The target was ribosome hibernation promoting factor.

Target sequence: MQINLTGHHVDITEPLRGYVDTKFARLERHLDHVINAHVILSVEKLRQKAEATLLINGTSVFADAVHEDMYAAIDGLVDKLDRQVIKYKEKRQSYRGGKGVTESDSDDESLAN

Starting nanobody, numbered sequentially along the chain: EVQLLESGGGEVQPGGSLRLSCAASGFDFNSKEMHWYRQAPGKQREWVSTIGPSGPTVYAESVKGRFTISRDNAKNTLYLQMSSLRAEDTAVYYCARVFGPNINLYVWGQGTLVTVKP

A model of the two together, with the target as the first chain:
């Protein structure tokens, strides 16, 4: 996985980059393709926000999380992405073509629901 | 008031082991990331390891496989288990955490000296 990590009003320090890399490596365990990730860490007043877009085989998966602690925000972000990556895999592995299932080329699985 | 107090430093021979402790008070230890840094004489302070609030650990390449960071949330204590120590590990070791909303600003302990003698 290639991770492009950007800070908005946040200096990207060595421990912060290492933490992001380690947490995102867990997502790779669910994937069978090389993917790109754009991760943005930002600070607004008392809020630490972590957001990411994963590009997986032409499909985009997006999540964000907010916390007073940036490391906790990164934890929450990865938990959400992990759940979305699992849902993405299950949709591709479906052996029955249900008429209620809609697959989209959009970048947000939540919009497909 | 946030306070961090390191202990467990000392002299050890190459290949030896030490366990450092950091007693934390004045904040919700369980919900915060914690770090170890070190500073050798004449050098800049160097990151060693981080443990996140949910438990993930990360290490600087120079200590990976030899050091283990851990925490005991019931005791508000951070640990660094050091093994296979080398002369280049000689430094004052500090525990730290991010201070307030500025993730570039840290609260530091007073440090504990580790000396690896040949």
């Amino acid at each position: 996985m290639q991770i492009n990590l950007t800070g908005h009003h946040v200096d990207i320090t060595e421990p912060l980059r290492g933490y992001v890399d380690t947490k995102f490596a867990r997502l790779e365990r669910h994937l069978d393709h090389v993917i790109n990730a754009h991760v943005i860490l930002s600070v607004e007043k008392l809020r630490q926000k972590a957001e990411a877009t994963l590009l997986i085989n032409g499909t985009s998966v997006f999540a964000d999380a907010v916390h007073e602690d940036m490391y906790a925000a990164i934890d929450g972000l990865v938990d959400k992405l992990d759940r979305q990556v699992i849902k993405y895999k299950e949709k591709r592995q479906s052996y029955r073509g249900g008429k209620g299932v809609t697959e989209s080329d959009s970048d947000d699985e939540s919009l497909a629901n | 008031e946030v306070q961090l107090l390191e202990s467990g430093g000392g002299e050890v021979q190459p290949g030896g082991s030490l366990r450092l402790s950091c007693a934390a008070s004045g904040f919700d230890f369980n919900s915060k990331e914690m770090h170890w840094y070190r500073q050798a004489p004449g050098k800049q302070r160097e990151w060693v390891s981080t443990i996140g609030p949910s438990g993930p650990t990360v290490y600087a390449e120079s200590v990976k496989g030899r050091f283990t960071i851990s925490r005991d949330n019931a005791k508000n204590t951070l640990y660094l288990q050091m093994s296979s120590l080398r002369a280049e590990d000689t430094a004052v070791y500090y525990c730290a955490r991010v201070f307030g909303p500025n993730i570039n600003l840290y609260v530091w302990g007073q440090g504990t000296l580790v000396t690896v003698k040949p």

All structures and effects on binding described here were predicted by computation, and none was measured.

## Mutant 1: E33Y and H35M

Two CDR1 residues of the binder changed together. Glu33 and His35 both rested against the target's Tyr71, and Glu33 also lay near the like-charged target residue Asp69. Predicted affinity fell, so the starting design remained the incumbent. The mutant could not be placed reliably on the target, and neither mutation could be blamed alone.

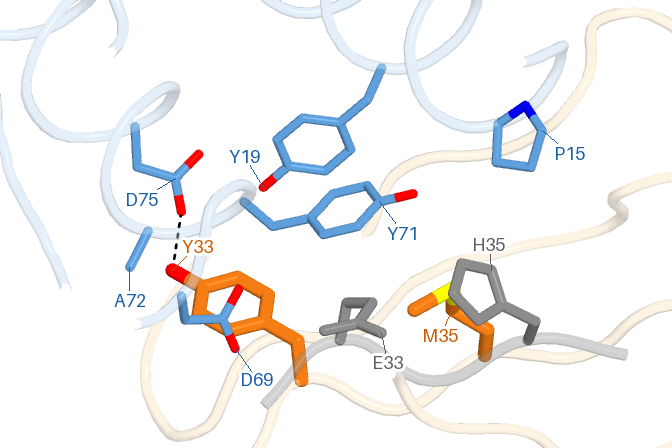
E33Y and H35M near the target's Asp69 and Tyr71, with old side chains in gray, new ones in orange and target residues in blue. These views use one predicted model apiece and draw its polar contacts as dashes; the text counts only contacts that most of the models share.

## Mutant 2: T57K

Thr57, in the binder's CDR2, only grazed the target's Thr22. With a long, positively charged lysine in its place, predicted affinity fell sharply. No dependable model of the complex emerged, and the threonine's slight contact did not explain so large a loss.

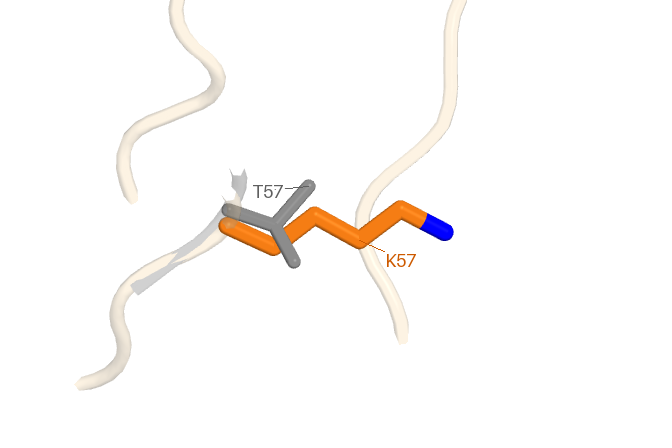
T57K, with no target residue near enough to be drawn.

## Mutant 3: I103L

Ile103 in CDR3 sat against a hydrophobic patch formed by the target's Val10, Leu16 and Met70. Changing it to leucine lowered predicted affinity and left the binding geometry uncertain. Because the two side chains are isomers, the cause may have been the shift in branching.

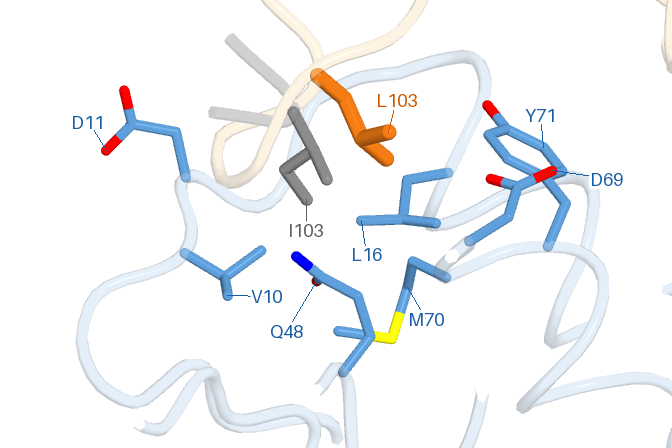
I103L beside the target's Val10, Leu16 and Met70.

## Mutant 4: E33I

Isoleucine replaced the binder's Glu33, which touched the target's Tyr71 and held a negative charge near its Asp69. Predicted affinity fell, and the mutant had no well-defined placement. Removing the like charge was evidently not enough, perhaps because a bulky, branched side chain fitted poorly here.

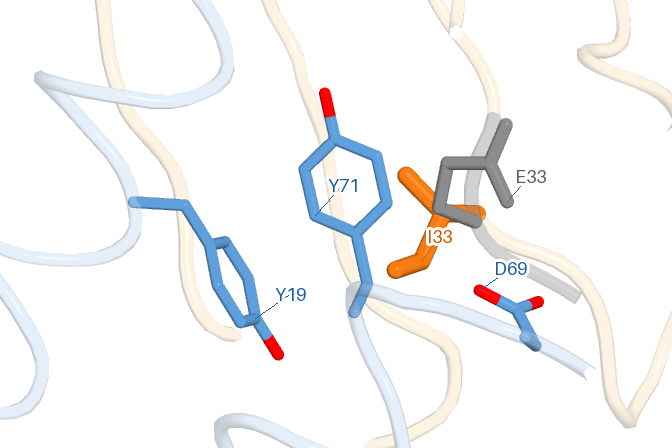
E33I with the target's Tyr19, Asp69 and Tyr71.

## Mutant 5: G52Y

Gly52 in CDR2, in marginal contact with the target's Tyr19, became tyrosine. The result was a large fall in predicted affinity, with no trustworthy bound structure. Glycine takes little room and allows unusual backbone angles, and the loop may have depended on either property.

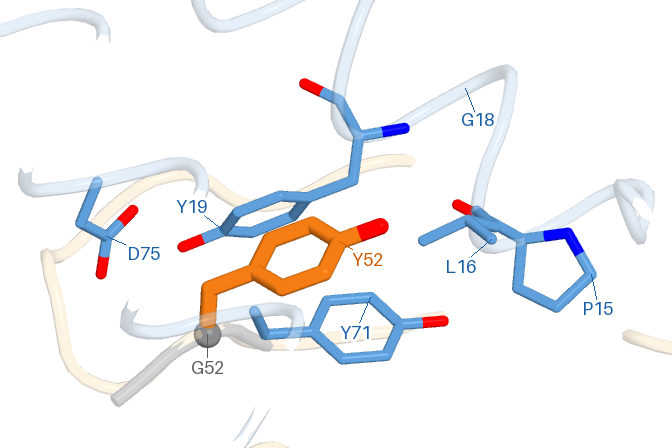
G52Y laid onto the incumbent's pose, near the target's Pro15, Tyr19 and Tyr71.

## Mutant 6: E33M

The binder's Glu33, next to the target's Asp69 and Tyr71, was exchanged for methionine, which is neutral and flexible. Predicted affinity fell steeply. No new contacts could be assigned with confidence, but the loss with an unbranched residue suggested that branching alone was not the difficulty at this position.

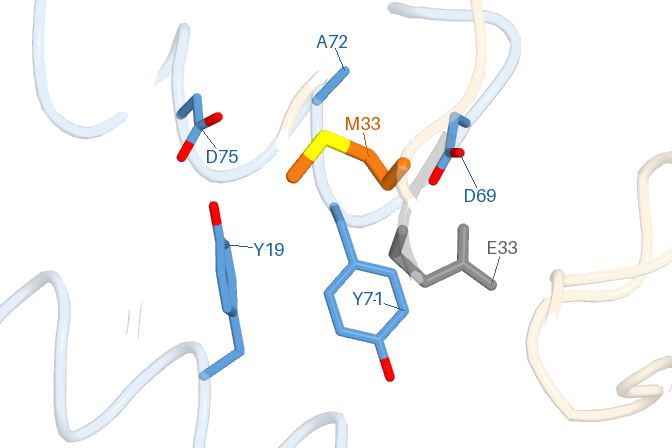
E33M among the target's Tyr19, Asp69 and Tyr71.

## Mutant 7: E33A

Alanine cut the binder's Glu33 back to a methyl group, removing the carboxylate beside the target's Asp69 and shortening the side chain that met its Tyr71. Predicted affinity rose sharply, and this mutant became the incumbent.

Ala33 still touched Tyr71 and made a backbone hydrogen bond with Asp69, while the binder's Thr50 gained a contact with Tyr71. Relief of charge repulsion probably helped, but isoleucine and methionine had removed the charge too. Small size was the likely difference, letting the binder settle more closely around the target's ring.

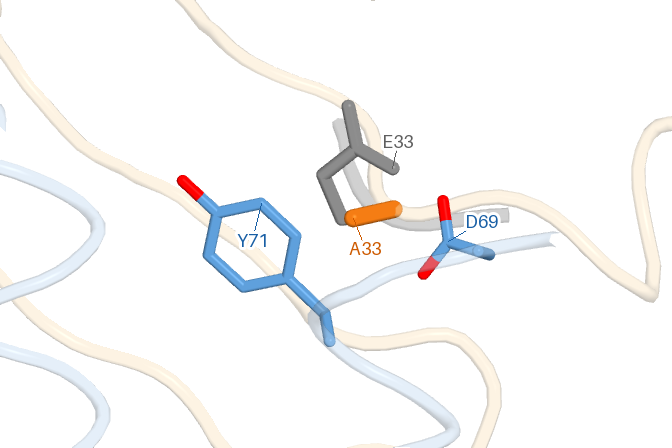
E33A beside the target's Asp69 and Tyr71.

## Mutant 8: G52W

With E33A carried forward, tryptophan replaced the binder's Gly52, which lightly brushed the target's Tyr19. Predicted affinity fell far below the incumbent's, and no reliable complex was obtained. As with tyrosine, a large ring probably demanded more room than the site offered.

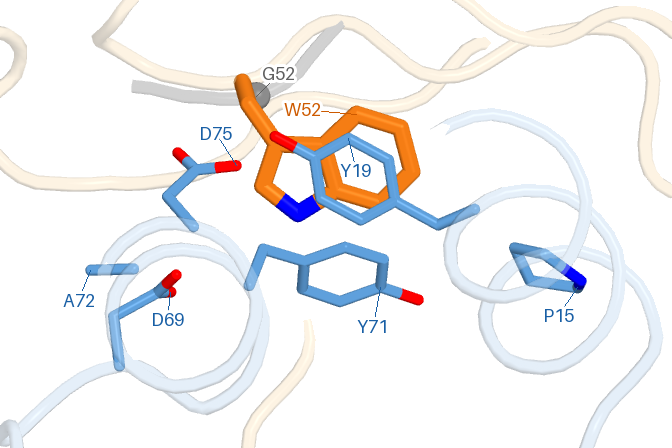
G52W laid onto the incumbent's pose, near the target's Tyr19, Tyr71 and Asp75.

## Mutant 9: H35I

His35 in CDR1 leaned on the target's Tyr71. Substituting isoleucine brought a large fall in predicted affinity. The mutant's position on the target was unresolved, but a branched aliphatic group may have been a poor substitute for a flat, polar ring next to tyrosine.

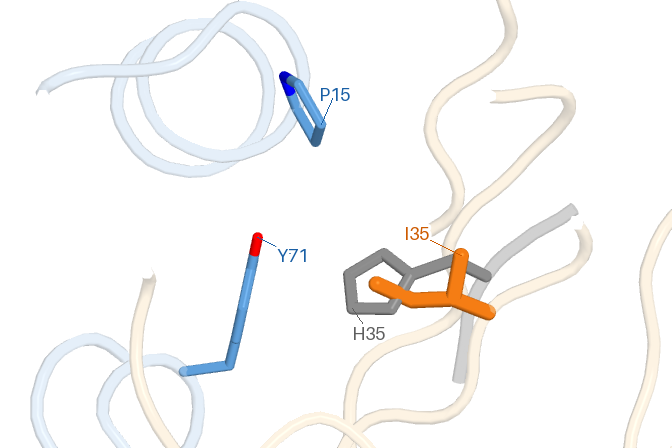
H35I with the target's Pro15 and Tyr71.

## Mutant 10: H35V

The same binder histidine, in contact with the target's Tyr71, was changed to the smaller valine. Predicted affinity again fell heavily, without a credible bound arrangement. Losses with aliphatic residues of two sizes suggested that histidine's shape or polarity mattered more than simple hydrophobic contact.

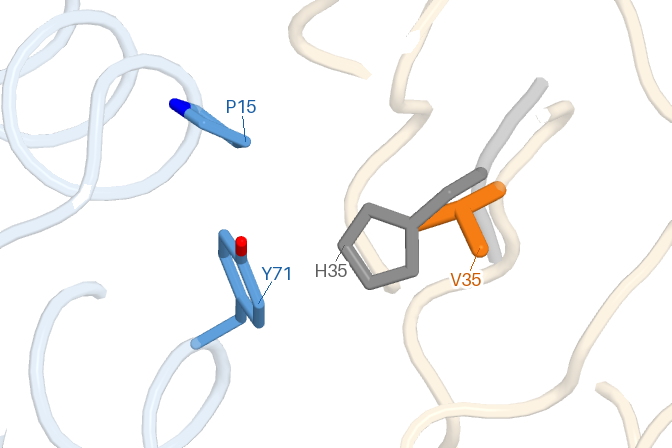
H35V with the target's Pro15 and Tyr71.

## Mutant 11: P56K and T57L

In CDR2, Pro56 lay against the target's Tyr19 and Lys23, while Thr57 skimmed its Thr22. When they became lysine and leucine, respectively, predicted affinity fell.

Lys56 kept both of the proline's partners, and Leu57 still only just reached Thr22. A positive charge beside the target's Lys23 may have been unfavorable, although the paired mutations left the cause open.

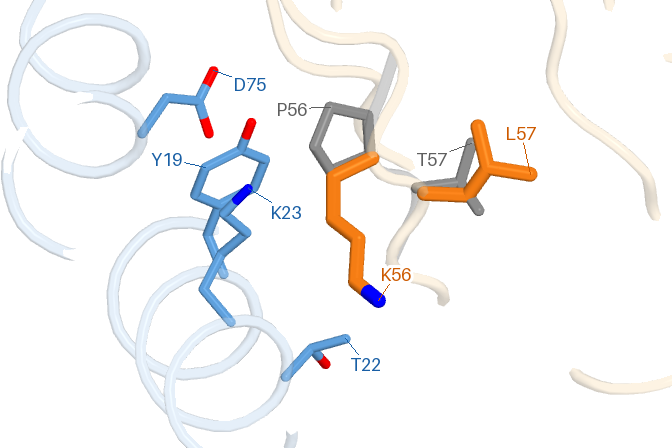
P56K and T57L near the target's Tyr19, Thr22 and Lys23.

## Mutant 12: I103N

In the model of the E33A incumbent, the binder's Ile103 made only a glancing contact with the target's Leu16. Replacing it with polar asparagine left predicted affinity essentially unchanged, and the mutation was not kept.

Asn103 lightly touched the target's Gln48 and Met70. With isoleucine so loosely engaged in this background, there was probably little hydrophobic packing to lose.

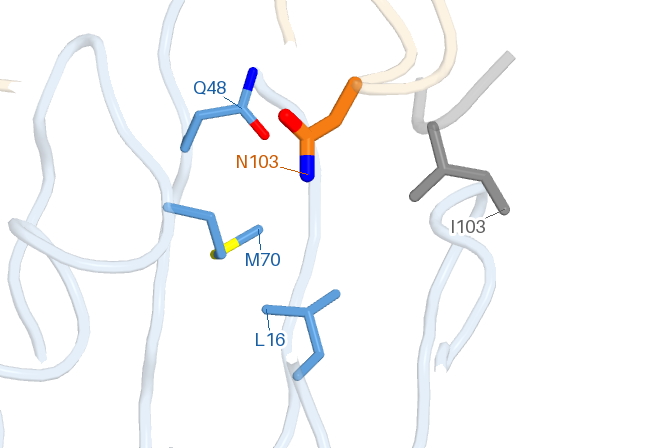
I103N, with the incumbent laid onto the mutant's pose, near the target's Leu16, Gln48 and Met70.

## Mutant 13: G52E and P56H

Glutamate replaced the binder's Gly52, at the edge of the target's Tyr19, and histidine replaced its Pro56, which met the target's Tyr19 and Lys23. A steep fall in predicted affinity followed, and the complex could not be modelled with confidence. This agreed with the earlier losses on replacing Gly52, though P56H could also have contributed.

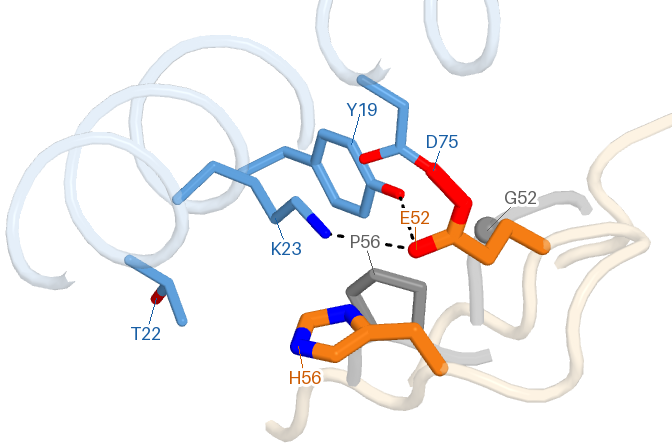
G52E and P56H near the target's Tyr19, Lys23 and Asp75.

## Mutant 14: A33R and N102S

The binder's Ala33, which touched the target's Tyr71 and shared a backbone hydrogen bond with its Asp69, became arginine. Asn102 in CDR3, in faint contact with the target's His9, became serine. Predicted affinity fell greatly, leaving no dependable structure to inspect.

Arginine might have paired with Asp69, but its bulk probably counted against it, in keeping with the other large residues at position 33. The effect of N102S was not isolated.

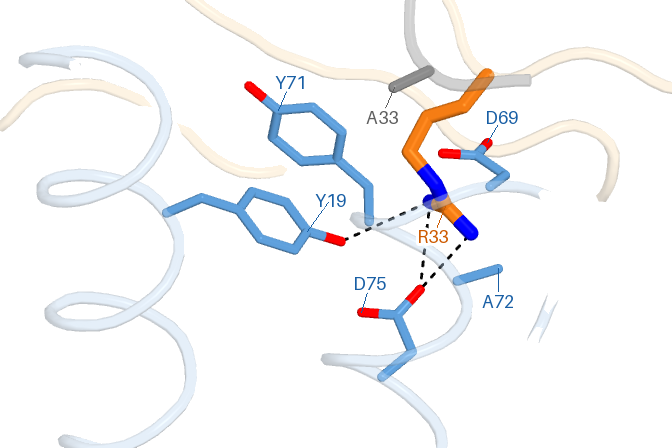
A33R near the target's Asp69, Tyr71 and Asp75.

## Mutant 15: S54D and I103M

Ser54 in CDR2, hydrogen-bonded to the target's Asp75, was changed to aspartate, and Ile103 in CDR3, just reaching the target's Leu16, to methionine. Together the mutations lowered predicted affinity.

Met103 nestled against the target's Val10, Gln48 and Met70. Asp54, however, traded the hydrogen bond for a like charge beside Asp75, and the binder's Pro53 lost its contact with the target's Tyr71. The disruption in CDR2 plausibly outweighed any benefit in CDR3, although neither mutation was tested alone.

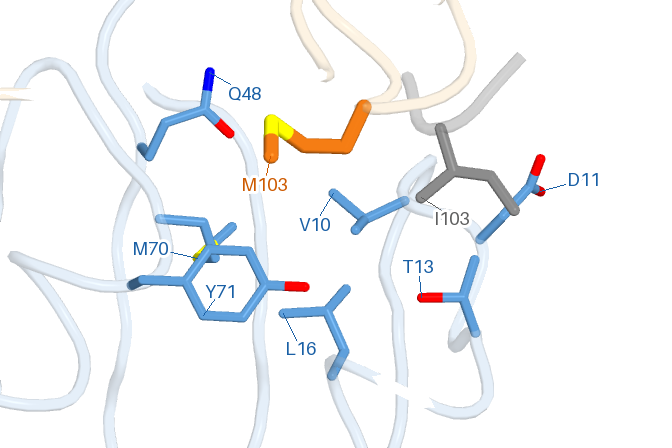
I103M among the target's Val10, Leu16, Gln48 and Met70.

## Mutant 16: P56D

Aspartate replaced the binder's Pro56, which rested on the target's Tyr19 and Lys23. Predicted affinity rose, and the mutant, carrying E33A and P56D, took over as the incumbent.

Asp56 preserved both contacts and added salt bridges to the target's Lys23 and Arg26. The binder's Ser54 also gained a hydrogen bond to Tyr19. Attraction to two basic residues on one face of a helix apparently outweighed repulsion from the target's nearby Asp75. That reading also fitted the loss with lysine here, though both lysine and histidine had been tried only alongside other mutations.

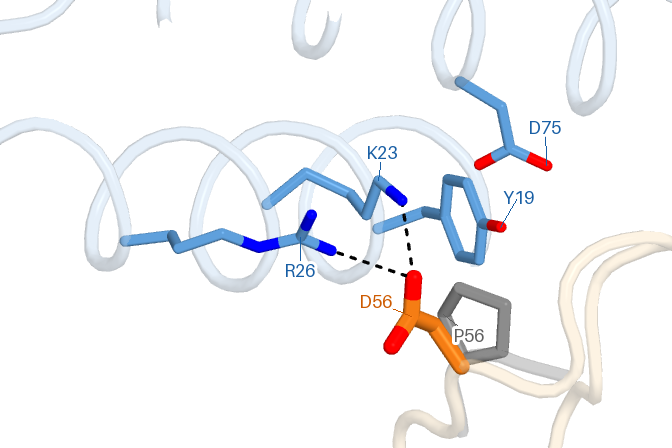
P56D with the target's Tyr19, Lys23, Arg26 and Asp75.

## Mutant 17: K32Y and I103P

Lys32 in CDR1, which lay against the target's Asp69, became tyrosine. The binder's Ile103, which in this incumbent again contacted the target's Val10, Leu16 and Met70, became proline. The pair raised predicted affinity, and both mutations were kept.

Tyr32 maintained the Asp69 contact and formed a hydrogen bond to the target's Glu68. Pro103 fitted against the target's Val10, Val43, Gln48 and Met70, while the binder's Val58 lost its contact with the target's Thr22. The added hydrogen bond, the altered packing or a stiffer CDR3 could each have helped, so neither mutation could be credited separately.

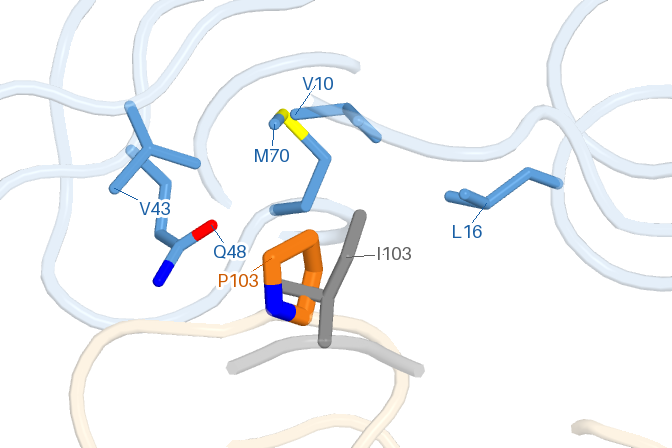
I103P among the target's Val10, Val43, Gln48 and Met70.

## The best design and what the target favored

Mutant 17 was the best of the series, combining K32Y, E33A, P56D and I103P. Its predicted affinity was far above that of the starting nanobody, and its interface was modelled with confidence.

Final sequence: EVQLLESGGGEVQPGGSLRLSCAASGFDFNSYAMHWYRQAPGKQREWVSTIGPSGDTVYAESVKGRFTISRDNAKNTLYLQMSSLRAEDTAVYYCARVFGPNPNLYVWGQGTLVTVKP

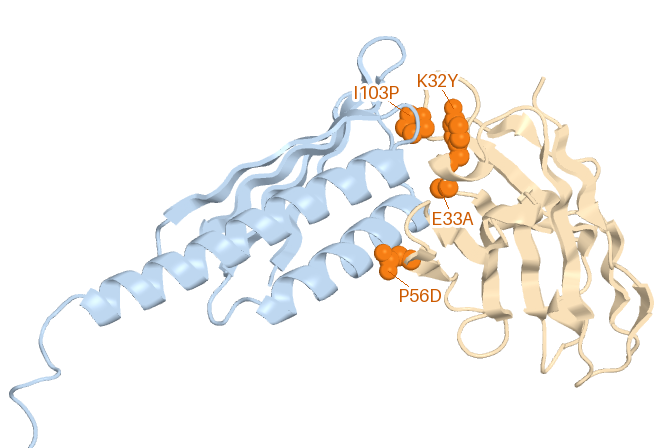
The whole final complex, with the target in pale blue, the binder in pale orange and side chains that differ from the start as orange spheres.

The predictions favored a close fit around the target's Tyr71, supplied by the binder's Ala33, His35, Thr50 and Pro53. Position 33 did best with a small, neutral side chain, and position 35 with its histidine. In CDR2, they favored polar groups matched to the target: aspartate at 56 facing Lys23 and Arg26, and serine at 54 hydrogen-bonding to Tyr19, Lys23 and Asp75.

Tyrosine at binder position 32, reaching the target's Glu68, and compact proline at 103, on the patch around its Val10 and Met70, were favored as a pair. Several binder residues that were never varied completed the modelled interface. Framework Trp47 met the target's Glu14 and Pro15, Val58 met its Gly18 and Tyr19, and Pro101 and Asn104 made backbone-mediated hydrogen bonds with its Gln48 and Asp11, respectively.

The predictions argued against bulky residues at binder position 33, branched aliphatic residues at 35, replacement of Gly52, lysine at 57 and, in the starting background, leucine at 103. Less firmly, because the evidence came from double mutants, they also disfavored a negative charge at 54 beside the target's Asp75 and a positive charge at 56 beside its Lys23.